# Editing an antibody Fv against a bacterial DUF3848 protein

The target is a bacterial DUF3848 domain-containing protein, possibly a single domain of it: MDEKDFLELLISDRMAMHYDRFKKECPPTAEQAAEAEEADRVHELLYRQLTPEQRELLELYEDGVNSGAARENEFYYRAGFRDGINLDRLIKEMKEKR

The starting Fv, numbered sequentially along each chain, is: VH: QVQLKQSDAELVKPGASVKISCKASGYNLNSRYMHWVKQKPEQGLDWIGYINTRSGGTKYNEKFKDKVTLTADKSSSTASMHLNSLTSEDSAVYFCKRGRRLKGYWGQGTTLTVSS VL: DILMTQSHKFMSTSVGDRVSITCKASQDIKSFVAWYQQKPGRSPKVLIYSASRRHTGVPDRFTGSGSGTDFTLTISNVQSEDLTDYFCQQGHSEPYTFGVGTKLELK

The predicted pose of the binder on its target:
């Protein structure tokens, strides 16, 4: 395994680890938890009322939203990772812009 | 990528109960539903039911409703299928499947052998 | 329950050939059908969903067609790795049911 392949595995493993850490270290407030529970309840109620065609549309919509979010999350993680590697250079660039 | 890892093969005696687990790993960003499927070589595949892993809501194929109980643990991203009163007819490979009804990822399968 | 019938349990073909595997539903299921490939000892792998939609990463030699009750999976330019089992499944009405499968063999 070369350095590039190792780096890709490292990034993938780190993103999975941060997802688990978020769940443990950033518990929702009571208000946030109540909102999430209500949203899940409403979604379940809606899903059970839908026809097969409507369920397919909802599932497709959710797939699209979730895929877009995943792509954006990965982009920002990689950007932050790269910025961390190049921190000294980035600090210099920011000062020169001001 | 979502990956599903199922618990190891089980060898059990008739009359016992067993739990087969399925842990979603990776981001697990999109799916609410975990489906379960039974496969016997000579009898093909049977859809067992699903659980909404966020709400806990379940739906069962009537064929399995008295045999199977589905549960989910949001904090560990794990869904479980409990099979009771095992007989040789329950010997099969059991799959979890996450995602849309006709699309999604399948677990690697868990072989259950019920032997006297 | 909706019965999904695959009329041929076995089909013989040669590498490079074009083969069509059929599936018939006992009722109108519109386009709510999927096709799976399964190799021995492995889990099913979705090839086609919604009758004709190819899953990500599936080679374009796999095509699905049909609607209503009659569905076809076509494999053009058959490769040696394609010589395995194929199942249809309906997703229109619970319980979701499967065909018994068609094994594609070397002639």
């Amino acid at each position: 395994m070369d350095e590039k392949d190792f780096l890709e595995l490292l990034i993938s493993d780190r993103m999975a680890m941060h997802y688990d850490r978020f769940k443990k270290e950033c518990p929702p407030t009571a208000e946030q938890a109540a909102e999430a529970e209500e949203a899940d309840r409403v979604h379940e109620l809606l899903y059970r009322q839908l026809t097969p065609e409507q369920r397919e549309l909802l599932e497709l919509y959710e797939d699209g939203v979730n895929s877009g979010a995943a792509r954006e999350n990965e982009f920002y993680y990689r950007a932050g990772f790269r910025d961390g590697i190049n921190l000294d250079r980035l600090i210099k660039e920011m000062k020169e812009k001001r | 990528q979502v990956q599903l890892k199922q618990s190891d093969a089980e060898l059990v005696k008739p009359g016992a109960s067993v739990k087969i687990s399925c842990k979603a790993s990776g981001y697990n960003l999109n799916s609410r539903y975990m489906h379960w499927v039974k496969q016997k070589p000579e009898q093909g595949l049977d859809w067992i039911g699903y659980i909404n892993t966020r709400s806990g809501g379940t739906k069962y194929n009537e064929k399995f409703k008295d045999k199977v109980t589905l549960t989910a643990d949001k904090s560990s991203s794990t869904a479980s299928m409990h099979l009771n009163s095992l007989t040789s007819e329950d010997s099969a490979v059991y799959f979890c499947k996450r995602g849309r009804r006709l699309k999604g990822y399948w677990g690697q399968g868990t072989t259950l052998t019920v032997s006297s | 329950d909706i019965l999904m019938t695959q009329s041929h349990k076995f089909m013989s073909t040669s590498v490079g050939d074009r083969v069509s595997i059929t599936c018939k539903a006992s009722q109108d299921i519109k386009s709510f059908v999927a096709w799976y490939q399964q190799k021995p000892g492995r889990s099913p792998k979705v090839l086609i969903y919604s009758a004709s939609r190819r899953h990500t990463g599936v080679p374009d030699r796999f095509t699905g067609s049909g609607s209503g009750t009659d569905f076809t999976l076509t494999i053009s330019n058959v490769q040696s790795e394609d010589l395995t089992d194929y199942f249809c499944q309906q997703g229109h009405s619970e319980p979701y049911t499967f065909g018994v499968g068609t094994k594609l063999e070397l002639k």

All structures and binding effects here are computed, not measured, and may be mistaken.

## CDR-H1 and CDR-H3

The first mutant, VH G26S+R101V, is predicted to bind about as tightly as the template, the best design so far. VH S26, like the glycine, only grazes target Y19. Valine gives up VH R101's salt bridges to target E56 and E59 and its hydrogen bond to the P52 backbone, so these may be dispensable. The template is unchanged.

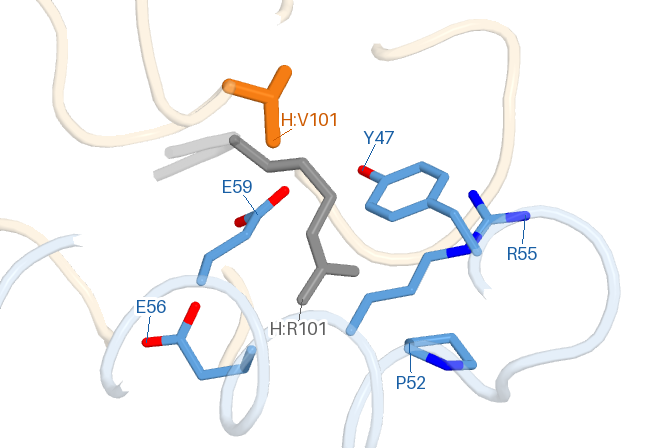
VH R101V near target P52, E56 and E59, with the old side chain gray, the new one orange and target residues blue. Only one of the repeated predictions is pictured each time, with dashes for its possible hydrogen bonds; a bond that most other predictions lack is treated as absent in the text.

Introducing VH L29S+R32K+R101K sharply lowers predicted affinity. In the template, VH L29 brushes target Y19, while VH R32 forms salt bridges with D40 and E62 and both packs against and hydrogen-bonds to H43. The lysines conserve charge, yet the mutant has no reliable pose, leaving the cause unclear.

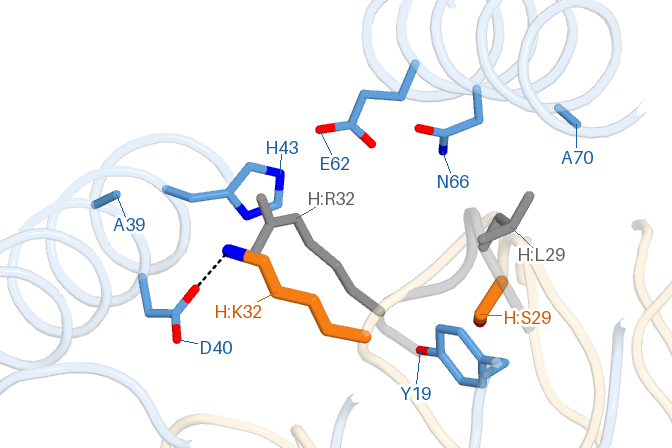
VH R32K and L29S near target Y19, D40, H43 and E62.

## CDR-L1, CDR-H2 and their neighbours

With VH Y33D and VL K30R+F32V, the computed consequence is weakened binding. VL R30 keeps the salt bridge to target E53, but the smaller VL V32 no longer reaches E56. VH D33 loses the tyrosine's hydrogen bond to target E44 and its packing on Y47, and the pose shifts. A carboxylate plausibly suits this acidic surface poorly.

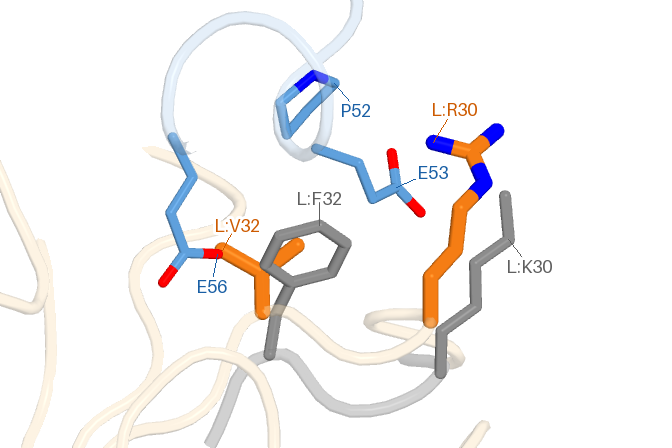
VL F32V and K30R beside target P52, E53 and E56.

The VH R32Y+Y50W+R54N mutant is expected to associate far less readily than the template. It removes both arginines that pair with target D40 and enlarges VH Y50, which only skims target Y47. Losing that charge pairing may matter, but the pose is too uncertain to tell.

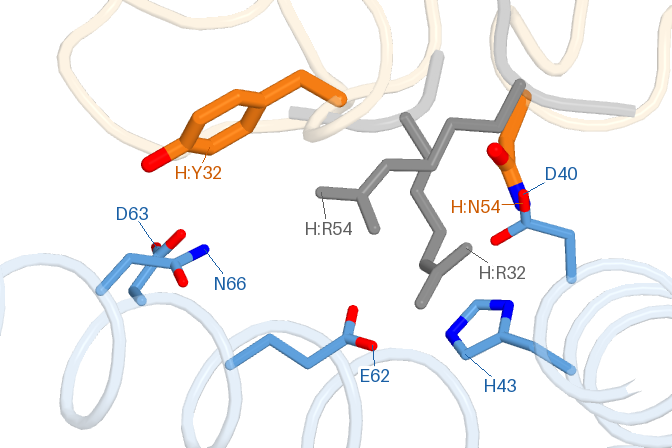
VH R32Y and R54N, laid onto the template's pose, near target D40, H43 and E62.

Next comes VH R32G+Y50Q, modelled as a much looser binder. Glycine has no side chain to offer target D40, H43 or E62, and glutamine removes the ring near Y47. Without a trustworthy pose, the two effects cannot be separated.

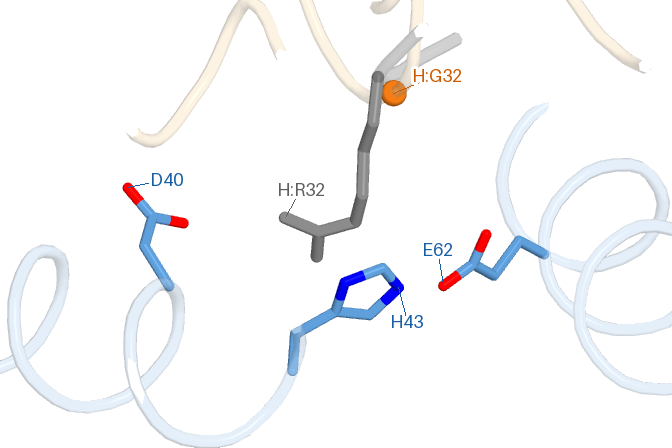
VH R32G beside target D40, H43 and E62.

Introducing VH Y50M+G57N with VL F32Y lowers predicted affinity. The original VH residues lie at the fringe of target E44, Y47 and R48, while VL F32 rests on P52, E53 and E56. Again no dependable pose emerges to explain the loss.

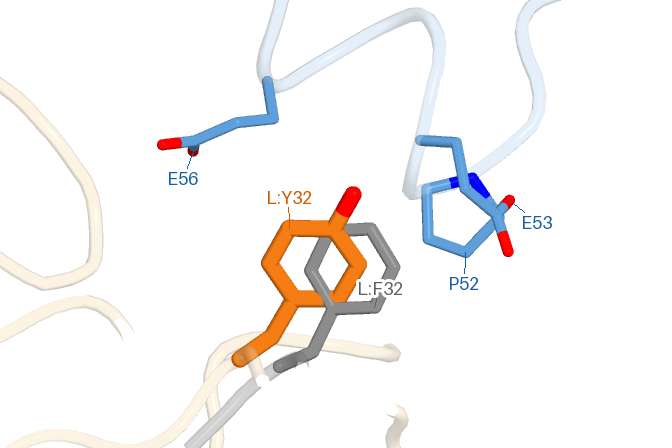
VL F32Y beside target P52, E53 and E56.

## Along the heavy-chain loops

For VH Y27V+L29H+R32S, the predicted consequence is weaker binding. VH V27 still packs on target M15, and VH H29 settles against Y19. The short serine, however, replaces none of the arginine's contacts, and VH K59 ends up near the like-charged target R48. These costs may outweigh the added packing.

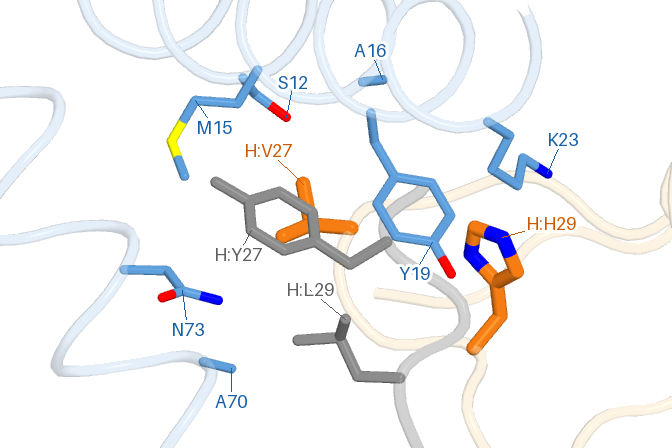
VH Y27V and L29H near target M15 and Y19.

The VH Y50F+R101F mutant is expected to associate less readily than the template. Neither phenylalanine finds a lasting contact. The VH R101 interactions disappear, as do the VH T58 backbone hydrogen bond to target R48 and the VH R100 salt bridge to D63. Since the valine mutant tolerated losing VH R101, these indirect losses may matter more.

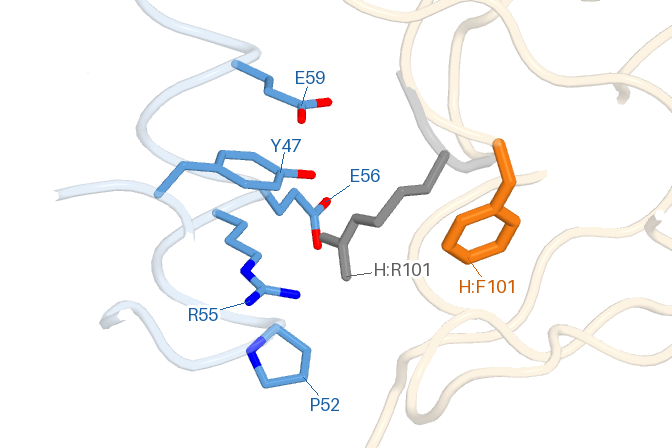
VH R101F near target P52, E56 and E59.

Evaluating VH G26W+Y33F gives a binder predicted to be tighter than the template. Where glycine hardly met target Y19, tryptophan spreads across M15, A16, Y19 and A70, a hydrophobic patch well suited to a broad ring. VH F33 retains the packing on Y47, and VH S55 takes over hydrogen bonding to E44. The tryptophan is the likelier contributor, though it is not tested alone. This mutant becomes the template.

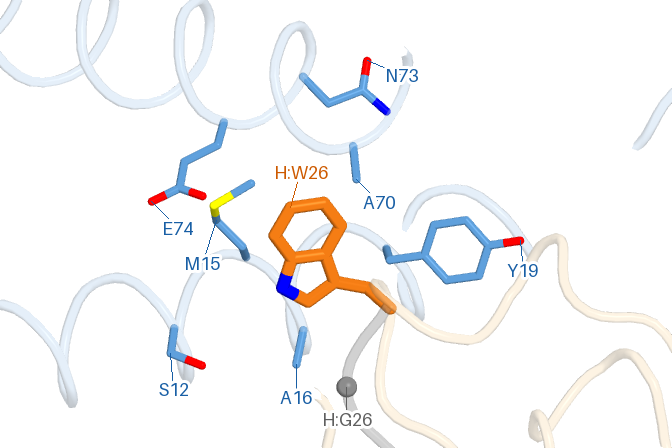
VH G26W among target M15, A16, Y19 and A70.

Introducing VH S31T+R32H reduces computed affinity. Threonine, like serine, makes only glancing contact with target N66. Histidine keeps the hydrogen bond and packing with target H43, but the salt bridges to D40 and E62 go, as does the one between VL E94 and target R55. Holding H43 apparently does not compensate.

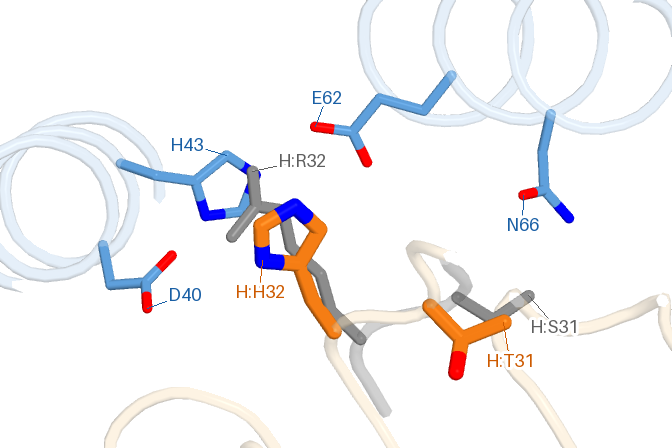
VH R32H and S31T near target D40, H43, E62 and N66.

## CDR-L1 and the heavy-chain loops together

The predicted consequence of VH L29S with VL F32L is stronger binding. VH S29 still rests on target Y19. VL L32 covers P52, E53 and E56, whereas the phenylalanine in this template misses E56. VH R101 gains packing on target R55, although VL K30 and VL E94 lose their salt bridges. A better steric fit may explain the gain, and both edits enter the template.

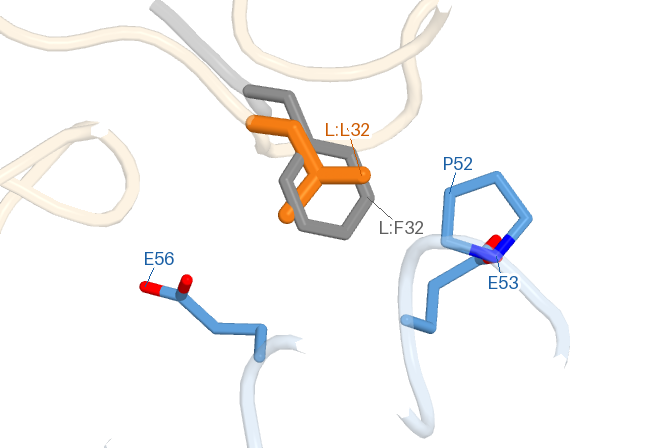
VL F32L against target P52, E53 and E56.

The VH R32Y+R101P mutant is expected to associate about as readily as the template. Tyrosine trades the arginine's salt bridges for packing on target H43 and E62, and proline drops the contacts with P52, R55, E56 and E59. Meanwhile VH F33 reaches H43, and VH R98 replaces VH R100 as the partner of target D63. Gains and losses seem to balance, and the template stays.

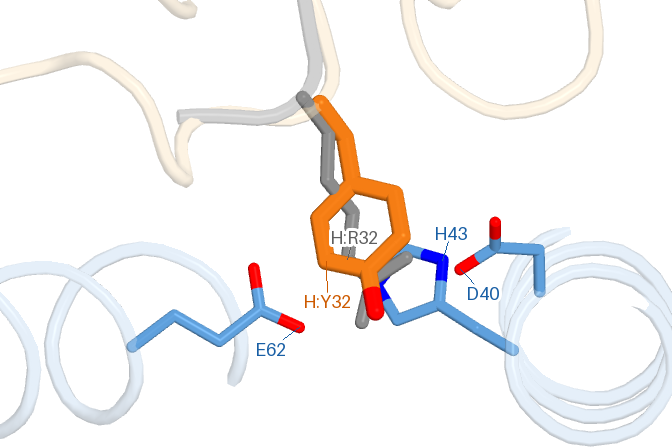
VH R32Y beside target D40, H43 and E62.

With VH R32Y+T53I, the binder is predicted to be far looser than the template. The tyrosine again lies against target H43 and E62, and VH position 53 has no sustained target contact before or after. The contacts do not explain so large a drop. Isoleucine might disturb CDR-H2, or the tyrosine might depend on a changed CDR-H3.

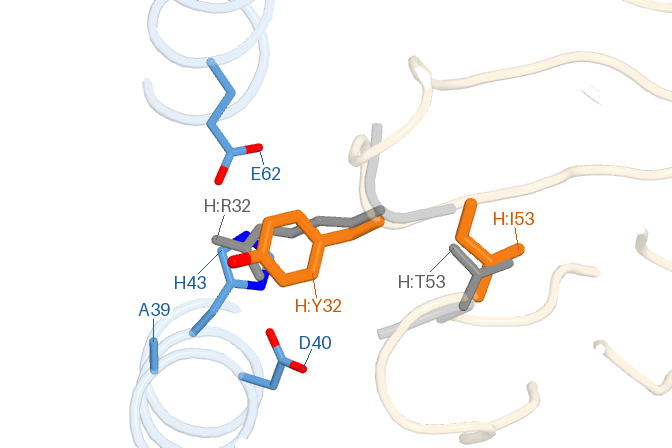
VH R32Y and T53I near target D40, H43 and E62.

Introducing VH R100K with VL L32Y lowers predicted affinity. Lysine keeps only the packing on target E59, losing L60 and the salt bridges to E56 and D63. VL Y32 gains a hydrogen bond to the target E53 backbone but leaves E56. Arginine's longer reach and broad charged group may suit this acidic stretch better, though either edit could be responsible.

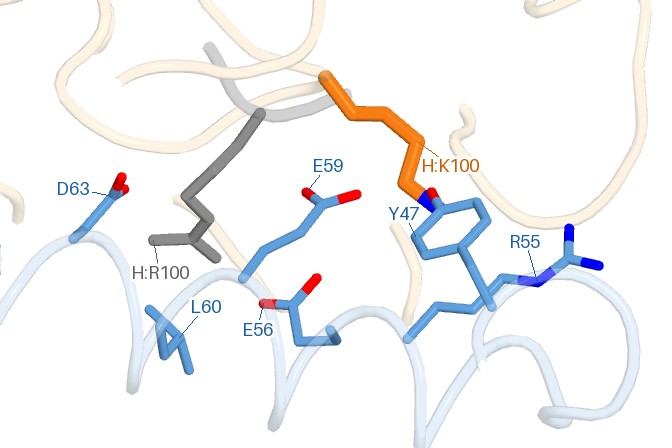
VH R100K near target E56, E59, L60 and D63.

For VH R32Y+R101P+L102G, the computed consequence is strengthened binding. VH Y32 packs on target H43 and E62, proline merely brushes E56, and glycine loses the leucine's faint contact there. VH F33 now reaches H43 and E59, while VH R98 again takes over D63. Because VH R32Y+R101P alone was neutral on the same template, L102G makes the difference in this setting, perhaps by letting CDR-H3 bend around the proline. All three edits are kept.

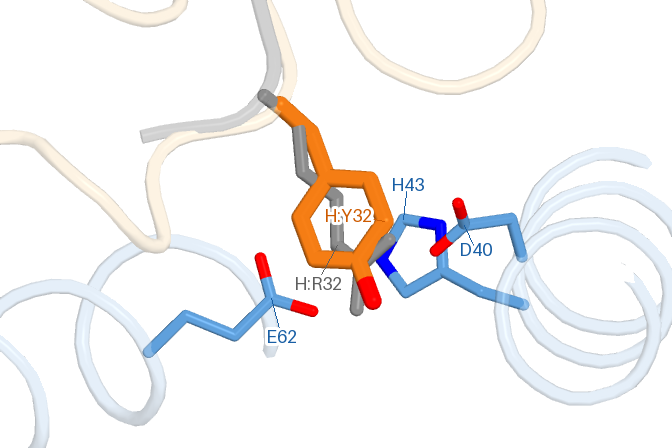
VH R32Y near target D40, H43 and E62.

## The whole interface

The best design carries VH G26W+L29S+R32Y+Y33F+R101P+L102G and VL F32L. It has a confidently modelled interface and is predicted to bind far better than the starting Fv.

Its sequence is: VH: QVQLKQSDAELVKPGASVKISCKASWYNSNSYFMHWVKQKPEQGLDWIGYINTRSGGTKYNEKFKDKVTLTADKSSSTASMHLNSLTSEDSAVYFCKRGRPGKGYWGQGTTLTVSS VL: DILMTQSHKFMSTSVGDRVSITCKASQDIKSLVAWYQQKPGRSPKVLIYSASRRHTGVPDRFTGSGSGTDFTLTISNVQSEDLTDYFCQQGHSEPYTFGVGTKLELK

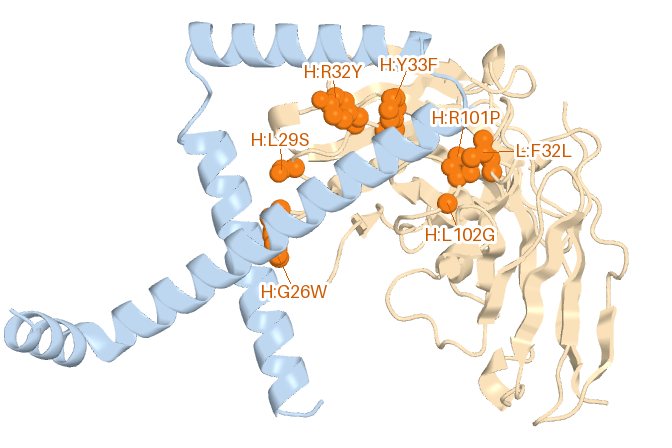
The final complex, with the target pale blue, the binder pale orange and side chains that differ from the start as orange spheres.

The predictions favor aromatic packing on the target's helices: tryptophan at VH 26 over M15, A16, Y19 and A70, and phenylalanine at VH 33 against H43, Y47 and E59. At VH 32, they favor arginine for D40 and E62, or tyrosine for H43 and E62 when accompanied by VH P101 and G102. Leucine at VL 32 suits P52, E53 and E56.

They also favor positive side chains facing the target's acids: VH R54 at D40, VH R100 at E56, and VH R98 and K103 at D63. VH 101 need not be charged.

Changes to avoid, though seen only in combinations, include small residues, lysine or histidine at VH 32, aspartate at VH 33, replacements of VH Y50, isoleucine at VH 53, lysine at VH 100, and valine or tyrosine at VL 32.